# A nanobody against an MqsR family toxin

The target is a type II toxin-antitoxin system MqsR family toxin from *Chlorobaculum parvum*.

Target sequence: MEKRKPHYQLEKVQGIVADRNSRPFTMTALRGGLALGLTEPVMREVVLALRRVDFYKSMTTHRDHQLWQDVYHGMTPDGVPVYIKITGFDDDRPPVIQFKAK

Starting nanobody, numbered sequentially along the chain: QVQLQESGGGLVQTGGSLRLSCKASGRTSSIVLIAWSRQAPGKQREFVASILIRSGAAYYSGSVKGRFTVSRDNAKETVYLQMNDLKPEDSAVYYCAAAESLGGKSGDERYDYWGRGTQVTVSS

Predicted complex (target, then binder):
């Protein structure tokens, strides 16, 4: 399923990402960022610098039709386009962020 | 509401060095990235280097990596481009540019503010 509106509040996600004790990135995202020459702190800066206009779409996963993922278009500091996928939860669990080259 | 002013350009011999400065003024707290681009006569503007203002992490094009260094001062008001081992191919107008986001725009539209440029000329 897809929709043209964010499912999660970007500011709330960014608040969690700003907490240096959070671990929002998957291992795959961390490896993908490293392959792009990014450290985890830099990946956090890219997420923190996103705006609502950078939202692309929200979609559910194939395996879980109730689990929404918000996709943003980002750009590395040296100009490489990236997809940033934010998966939240209805409880107090922190969001999970995927980060890969377009 | 943000003004960028480059300085430090000039004429230098091949193998020489120059240091460019980009001073940002106005409402600069929204700036997340400052970059250097350059444009030689008859060519398109190209990325040279960038620096994330908060962390100081720096990025370079392949053509300048190992020769150029971008840095910032402690007050985060001035960004520098140290250019070493200069070659005639480095001759261009060098522009400082600033971005308020790291969103998905590309090319020149990635940057919200531009300086007027400073000329660098490397003689053979």

All structures and outcomes here are computed predictions of the interface, not measurements.

## 1. L102S

The swap L102S, in the binder's CDR3 loop, comes out behind the starting design in the prediction. It trades a branched hydrocarbon for a small hydroxyl-bearing side chain. Neither design has a reliable placement on the target, so no contact explains the loss. The starting sequence remains the working design.

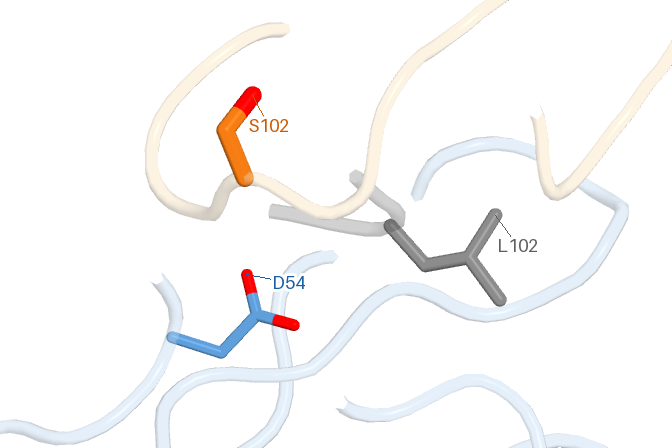
Binder swap L102S and target D54, with the old binder laid onto the new pose; in close-ups the old side chain is gray, the new one orange and target residues blue. These views use one predicted model apiece and draw its polar contacts as dashes; the discussion ignores those that don't recur across predictions.

## 2. L102Y

With L102Y, the nanobody is less likely to bind, by the model. Tyrosine offers a broad, flat ring in place of leucine's compact branches, but the docking stays uncertain. Leucine is retained.

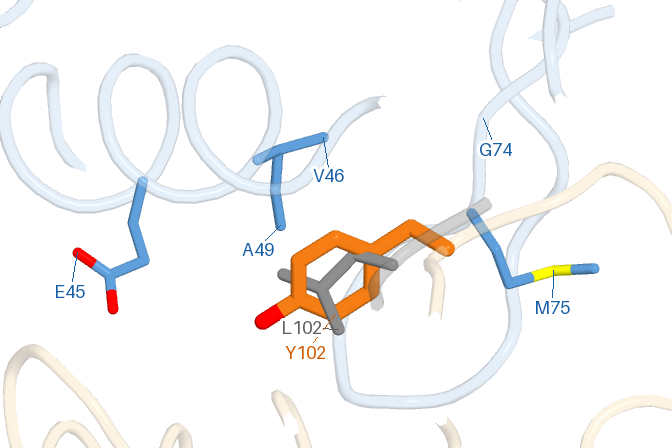
Binder swap L102Y with target E45, V46, A49, G74 and M75.

## 3. L102W and G104Q

Pairing L102W with G104Q puts the candidate behind in the prediction. Both swaps add bulk to CDR3, and neither can be blamed separately. Every candidate so far that replaces binder L102 has lost ground, which suggests that leucine's size and shape suit the position.

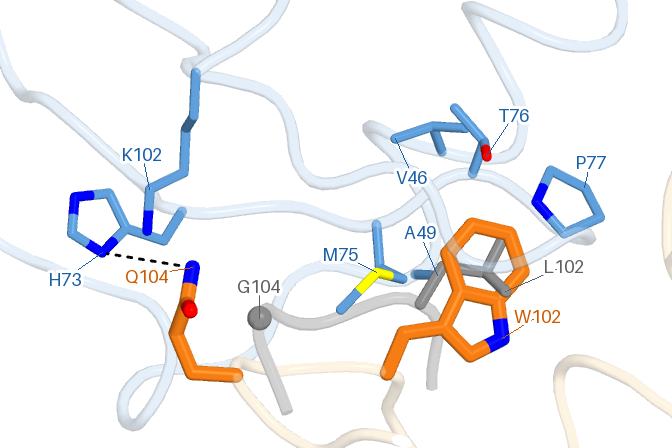
Binder swaps L102W and G104Q with target V46, A49, H73, M75, T76, P77 and K102.

## 4. S50L

S50L, in CDR2, leaves the prediction about level. Leucine adds nonpolar bulk and gives up a hydroxyl that can hydrogen bond, yet the binder's position remains unresolved. The swap is not carried forward.

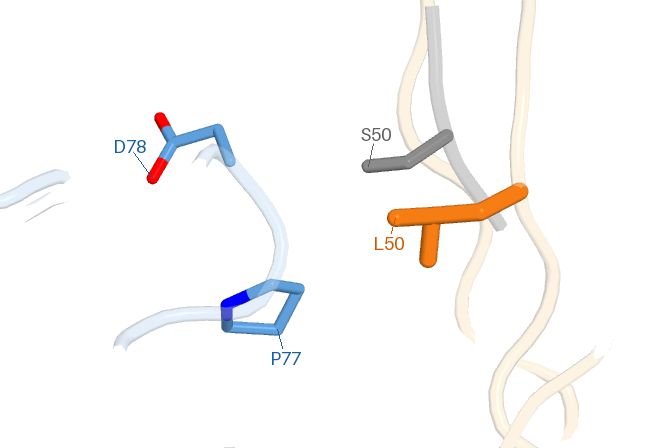
Binder swap S50L with target P77 and D78.

## 5. S50H

The S50H candidate is less likely to bind, by the model. Since leucine is tolerated here, added size alone seems an insufficient reason. Histidine's rigid, polar ring may be harder to accommodate, though there are no trustworthy contacts to check. Serine stays.

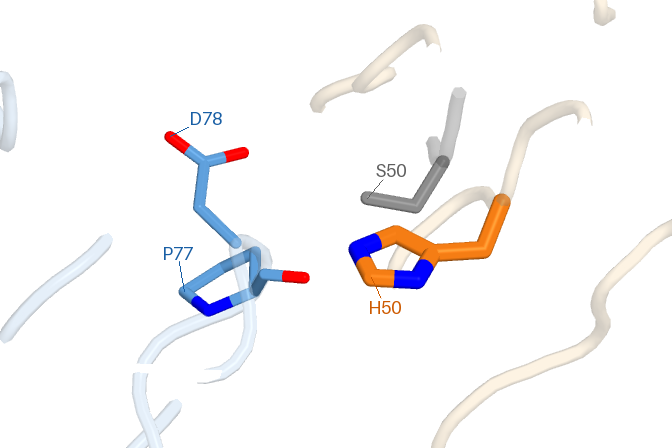
Binder swap S50H with target P77 and D78.

## 6. K105E

K105E, in CDR3, comes out neither ahead nor behind in the prediction. Reversing a charge would be expected to matter if the lysine held an important salt bridge, so this one probably does not. The working design is unchanged.

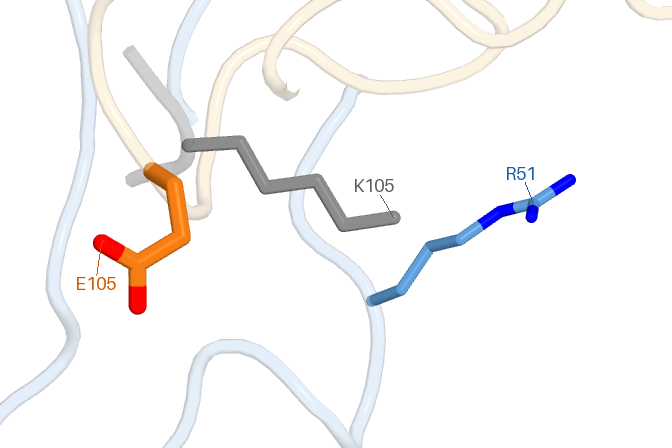
Binder swap K105E with target R51.

## 7. G103Y and R110K

Together, the CDR3 swaps G103Y and R110K fall behind in the prediction. The first restricts a flexible backbone and adds a ring, while the second keeps a positive charge but offers fewer hydrogen bond donors. With no dependable pose, the cause is unclear, and both are dropped.

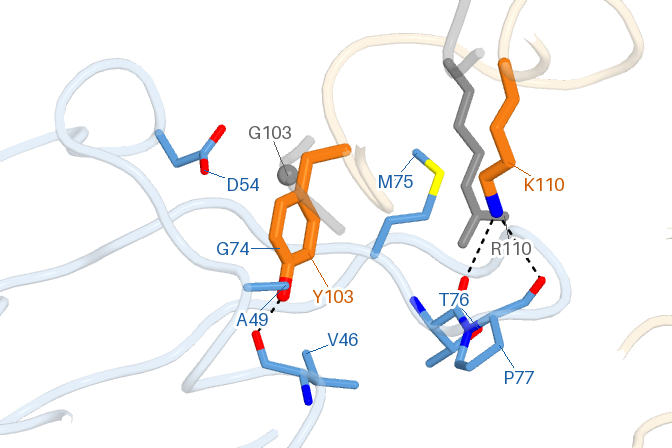
Binder swaps G103Y and R110K with target V46, A49, D54, G74, M75, T76 and P77.

## 8. L33V and G104S

Combining L33V in CDR1 with G104S in CDR3 makes binding less likely, by the model. Valine shortens a nonpolar side chain, and serine adds a small polar one. The docking is still too uncertain to show which matters, and neither is kept.

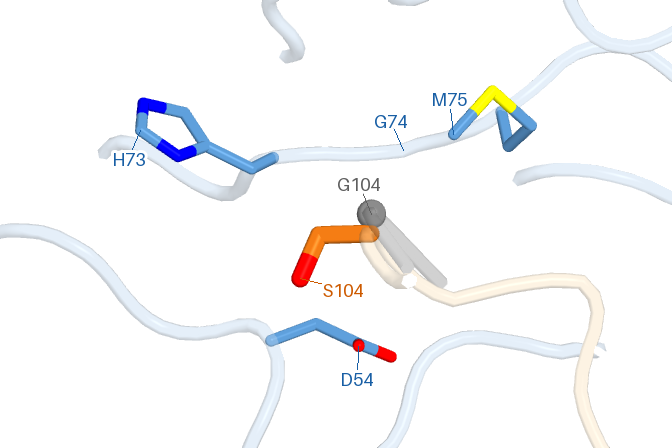
Binder swap G104S with target D54, H73, G74 and M75.

## 9. Y59E and G103E

The candidate carrying Y59E in CDR2 and G103E in CDR3 comes out behind in the prediction. It gains two negative charges while losing an aromatic ring and a flexible glycine. Any of these could be costly, but no firm contacts point to one. The working design stands.

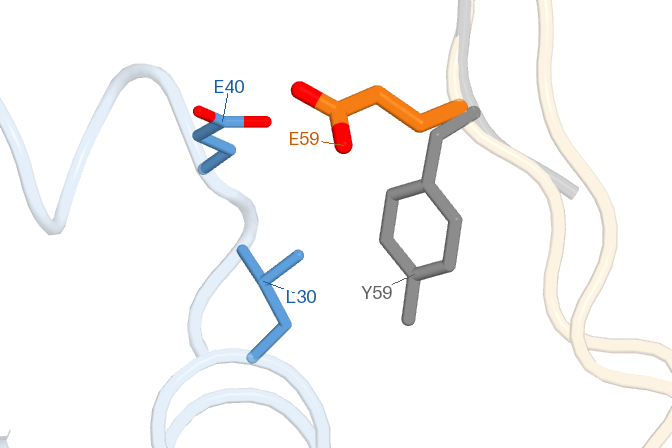
Binder swap Y59E with target L30 and E40, the old binder laid onto the new pose.

## 10. K105H

With K105H, the nanobody is about as likely to bind as before, by the model. Positive, negative and largely neutral side chains have now performed alike at this position, all in designs without a settled pose. Lysine remains.

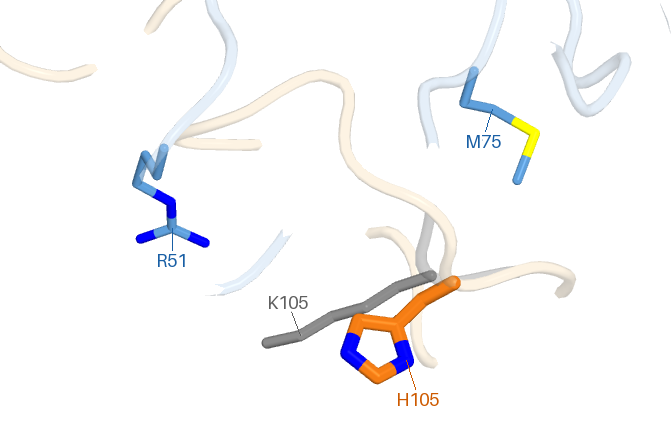
Binder swap K105H with target R51 and M75.

## 11. G104W

G104W comes out ahead in the prediction, and the nanobody now adopts a well-defined pose. Where glycine had no side chain to offer, tryptophan lies against target H73, G74, P81, V82, Y83 and K102. It also hydrogen bonds to the target backbone at G74 and V82.

This patch is largely made of strands. The indole probably suits it by combining a wide, rigid surface with an NH that can reach backbone oxygens. This candidate becomes the working design.

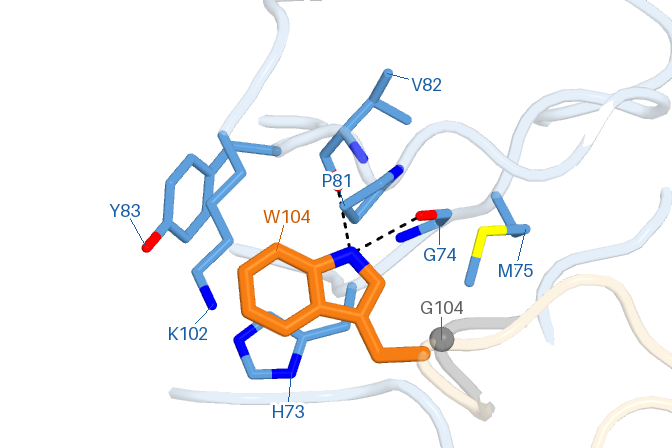
Binder swap G104W with target H73, G74, M75, P81, V82, Y83 and K102.

## 12. Y59V and W104Y

Y59V with W104Y falls far behind in the prediction, and the pose becomes uncertain again. In the working design, binder Y59 rests on target P77 and D78, which the shorter valine may be unable to reach. Tyrosine at 104 is aromatic, but has a smaller ring and places its hydrogen bond donor differently. Either swap could account for the loss, and both are discarded.

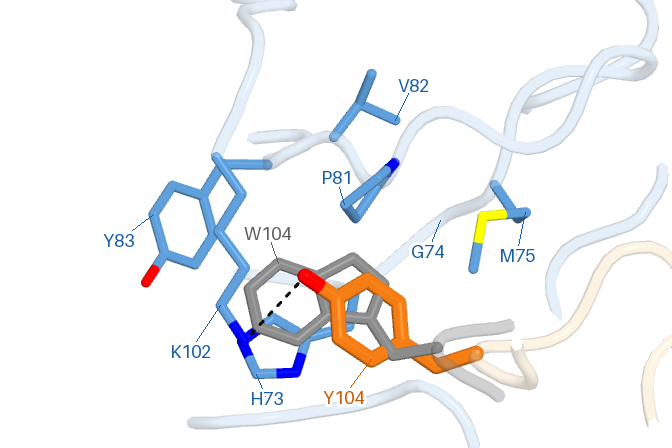
Binder swap W104Y with target H73, G74, M75, P81, V82, Y83 and K102.

## 13. K105Y

After K105Y, the binder is much less likely to bind, by the model. The lysine only grazes target M75, so its contacts do not explain why the defined pose disappears. A large ring next to binder W104 may disturb the loop. Glutamate and histidine were tolerated here, but only before that tryptophan was present. Lysine is kept.

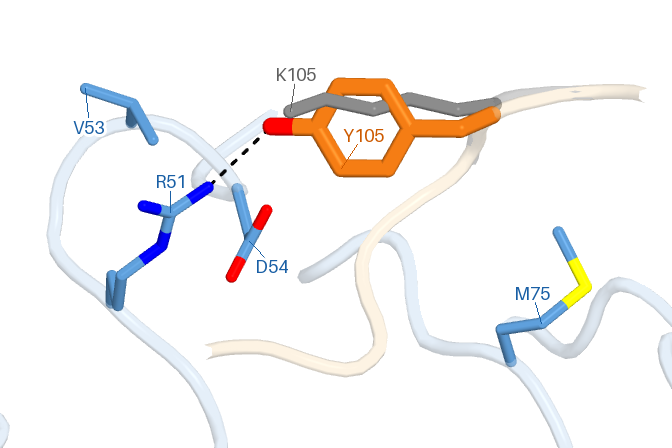
Binder swap K105Y with target R51, V53, D54 and M75.

## 14. L52Q and E100G

L52Q in CDR2 and E100G in CDR3 together come out far behind in the prediction, with no reliable docking. Binder L52 sits against target V42, E45 and P77, a largely nonpolar setting that may suit an amide poorly. Binder E100 hydrogen bonds to target R51 through its backbone. Glycine could in principle keep that bond, but may loosen the loop presenting it. The two effects cannot be separated, and neither swap is adopted.

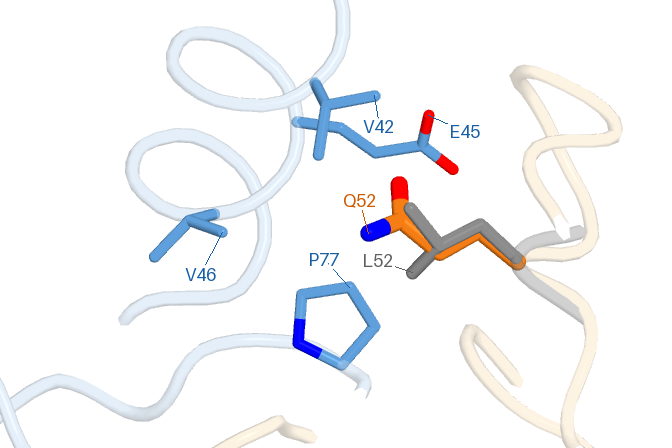
Binder swap L52Q with target V42, E45, V46 and P77, the variant laid onto the earlier design's pose.

## 15. W104Q and R110H

The pair W104Q and R110H is less likely to bind, by the model, and the binder's placement is again in doubt. Glutamine can donate hydrogen bonds but lacks the broad face that tryptophan lays on the target's strands. Histidine may be too short to reproduce the bond from binder R110 to the backbone of target P77. Either could contribute, and the working design keeps W104 and R110.

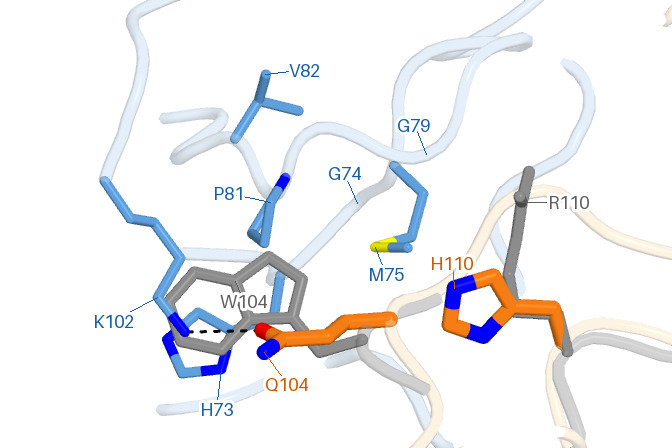
Binder swaps W104Q and R110H with target H73, G74, M75, G79, P81, V82 and K102.

## 16. S101N

S101N, in CDR3, moves the candidate ahead in the prediction. Serine makes only glancing contact with target A49, R51 and D54. Asparagine reaches farther, lying against R51 and hydrogen bonding to D54, so a neutral amide appears well suited to this charged spot. The gain comes even though neighbouring binder L102 loses its contact with target V46. N101 joins W104 in the working design.

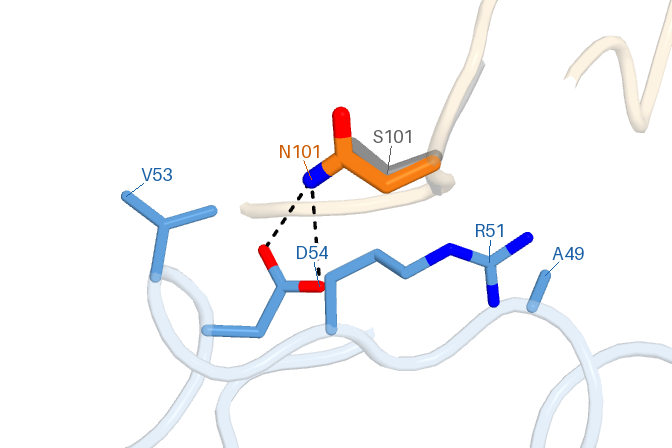
Binder swap S101N with target A49, R51, V53 and D54.

## 17. N101V and L102R

With N101V and L102R, binding is far less likely, by the model, and no clear pose survives. Valine has no side-chain donor for target D54. Binder L102 nestles against target A49 and M75 and forms a backbone-to-backbone hydrogen bond with M75, so arginine would bring a charge into a nonpolar contact. That fits the earlier losses on replacing this leucine, although the pair leaves the blame unassigned. Both swaps are dropped.

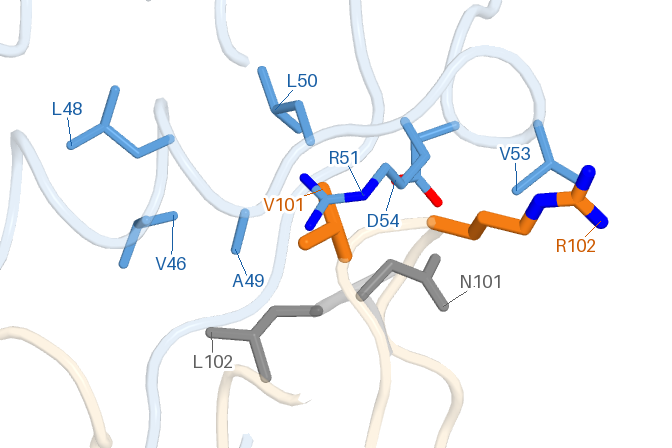
Binder swaps N101V and L102R with target V46, L48, A49, L50, R51, V53 and D54, the variant laid onto the earlier design's pose.

## 18. S55L and S106P

S55L in CDR2 and S106P in CDR3 come out ahead in the prediction. Binder S55 hydrogen bonds to target E45 through both its backbone and its side chain. Leucine gives up those bonds and instead covers P41, V42 and E45 on the target's helix.

The surrounding contacts shift too. Binder R54 loses its backbone bond to target E45 and its packing against E45 and L48, but gains a salt bridge with E45. Binder F47, in the framework, now meets target D78, and binder Y59 reaches target L38.

Position 106 has no persistent target contact as either serine or proline, though proline may stiffen CDR3. The credit therefore belongs to the pair, and both swaps are carried forward.

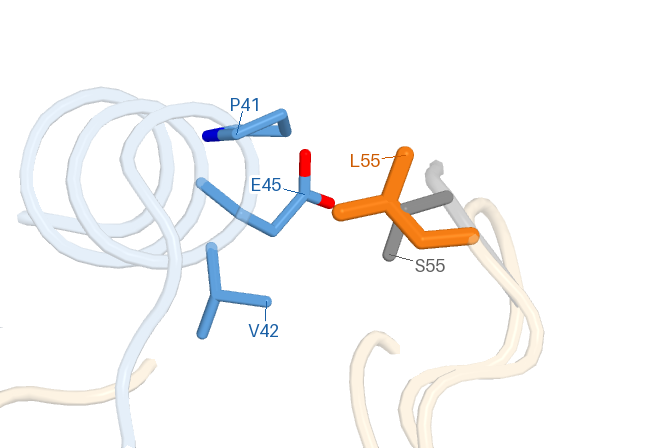
Binder swap S55L with target P41, V42 and E45.

## What the target wants from a binder

The best design overall carries S55L, S101N, G104W and S106P. It comes out far ahead of the start in the prediction and has a well-defined modelled interface.

Final sequence: QVQLQESGGGLVQTGGSLRLSCKASGRTSSIVLIAWSRQAPGKQREFVASILIRLGAAYYSGSVKGRFTVSRDNAKETVYLQMNDLKPEDSAVYYCAAAENLGWKPGDERYDYWGRGTQVTVSS

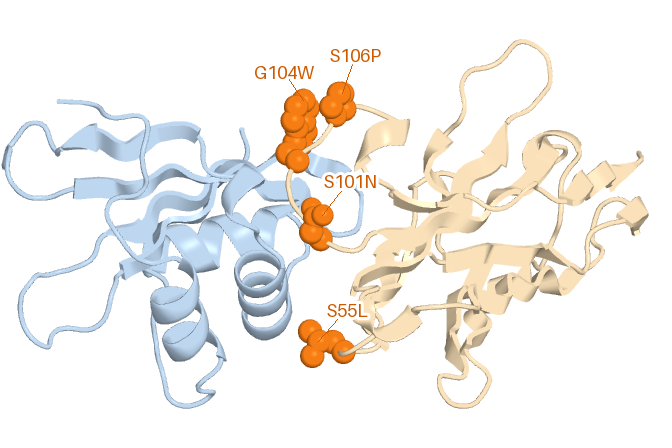
The whole final complex, with the target pale blue, the binder pale orange and side chains that differ from the start as orange spheres.

On the target's strands, the predictions favor tryptophan at binder position 104. In the final model it covers target H73, G74, M75 and P81, and its hydrogen bond is now backbone-to-backbone with H73. Beside it they favor leucine at 102, which lies against target V46 and A49 and bonds through its backbone to A49 and M75. At 101 they favor asparagine, which keeps its contact with target R51, although the bond to D54 is not evident in the final model.

Along the target's helix, the favored arrangement is nonpolar cover with one complementary charge. Binder L52 and L55 pack around target V42 and E45, while binder R54 pairs with the E45 carboxylate. At the target's P77–D78 loop, binder L33, F47 and Y59 supply aliphatic and aromatic surfaces, and the small binder S50 hydrogen bonds to the P77 backbone. Binder R110 rests on target M75. Many of these residues were changed only in pairs or not at all, so their individual importance is inferred.

The predictions argue against serine or tyrosine at binder position 102, histidine at 50, and tyrosine at 105 next to the tryptophan. On the weaker evidence of paired swaps, they also discourage shrinking W104 or Y59, making L52 polar, placing a charge at 102, or replacing G103 or R110.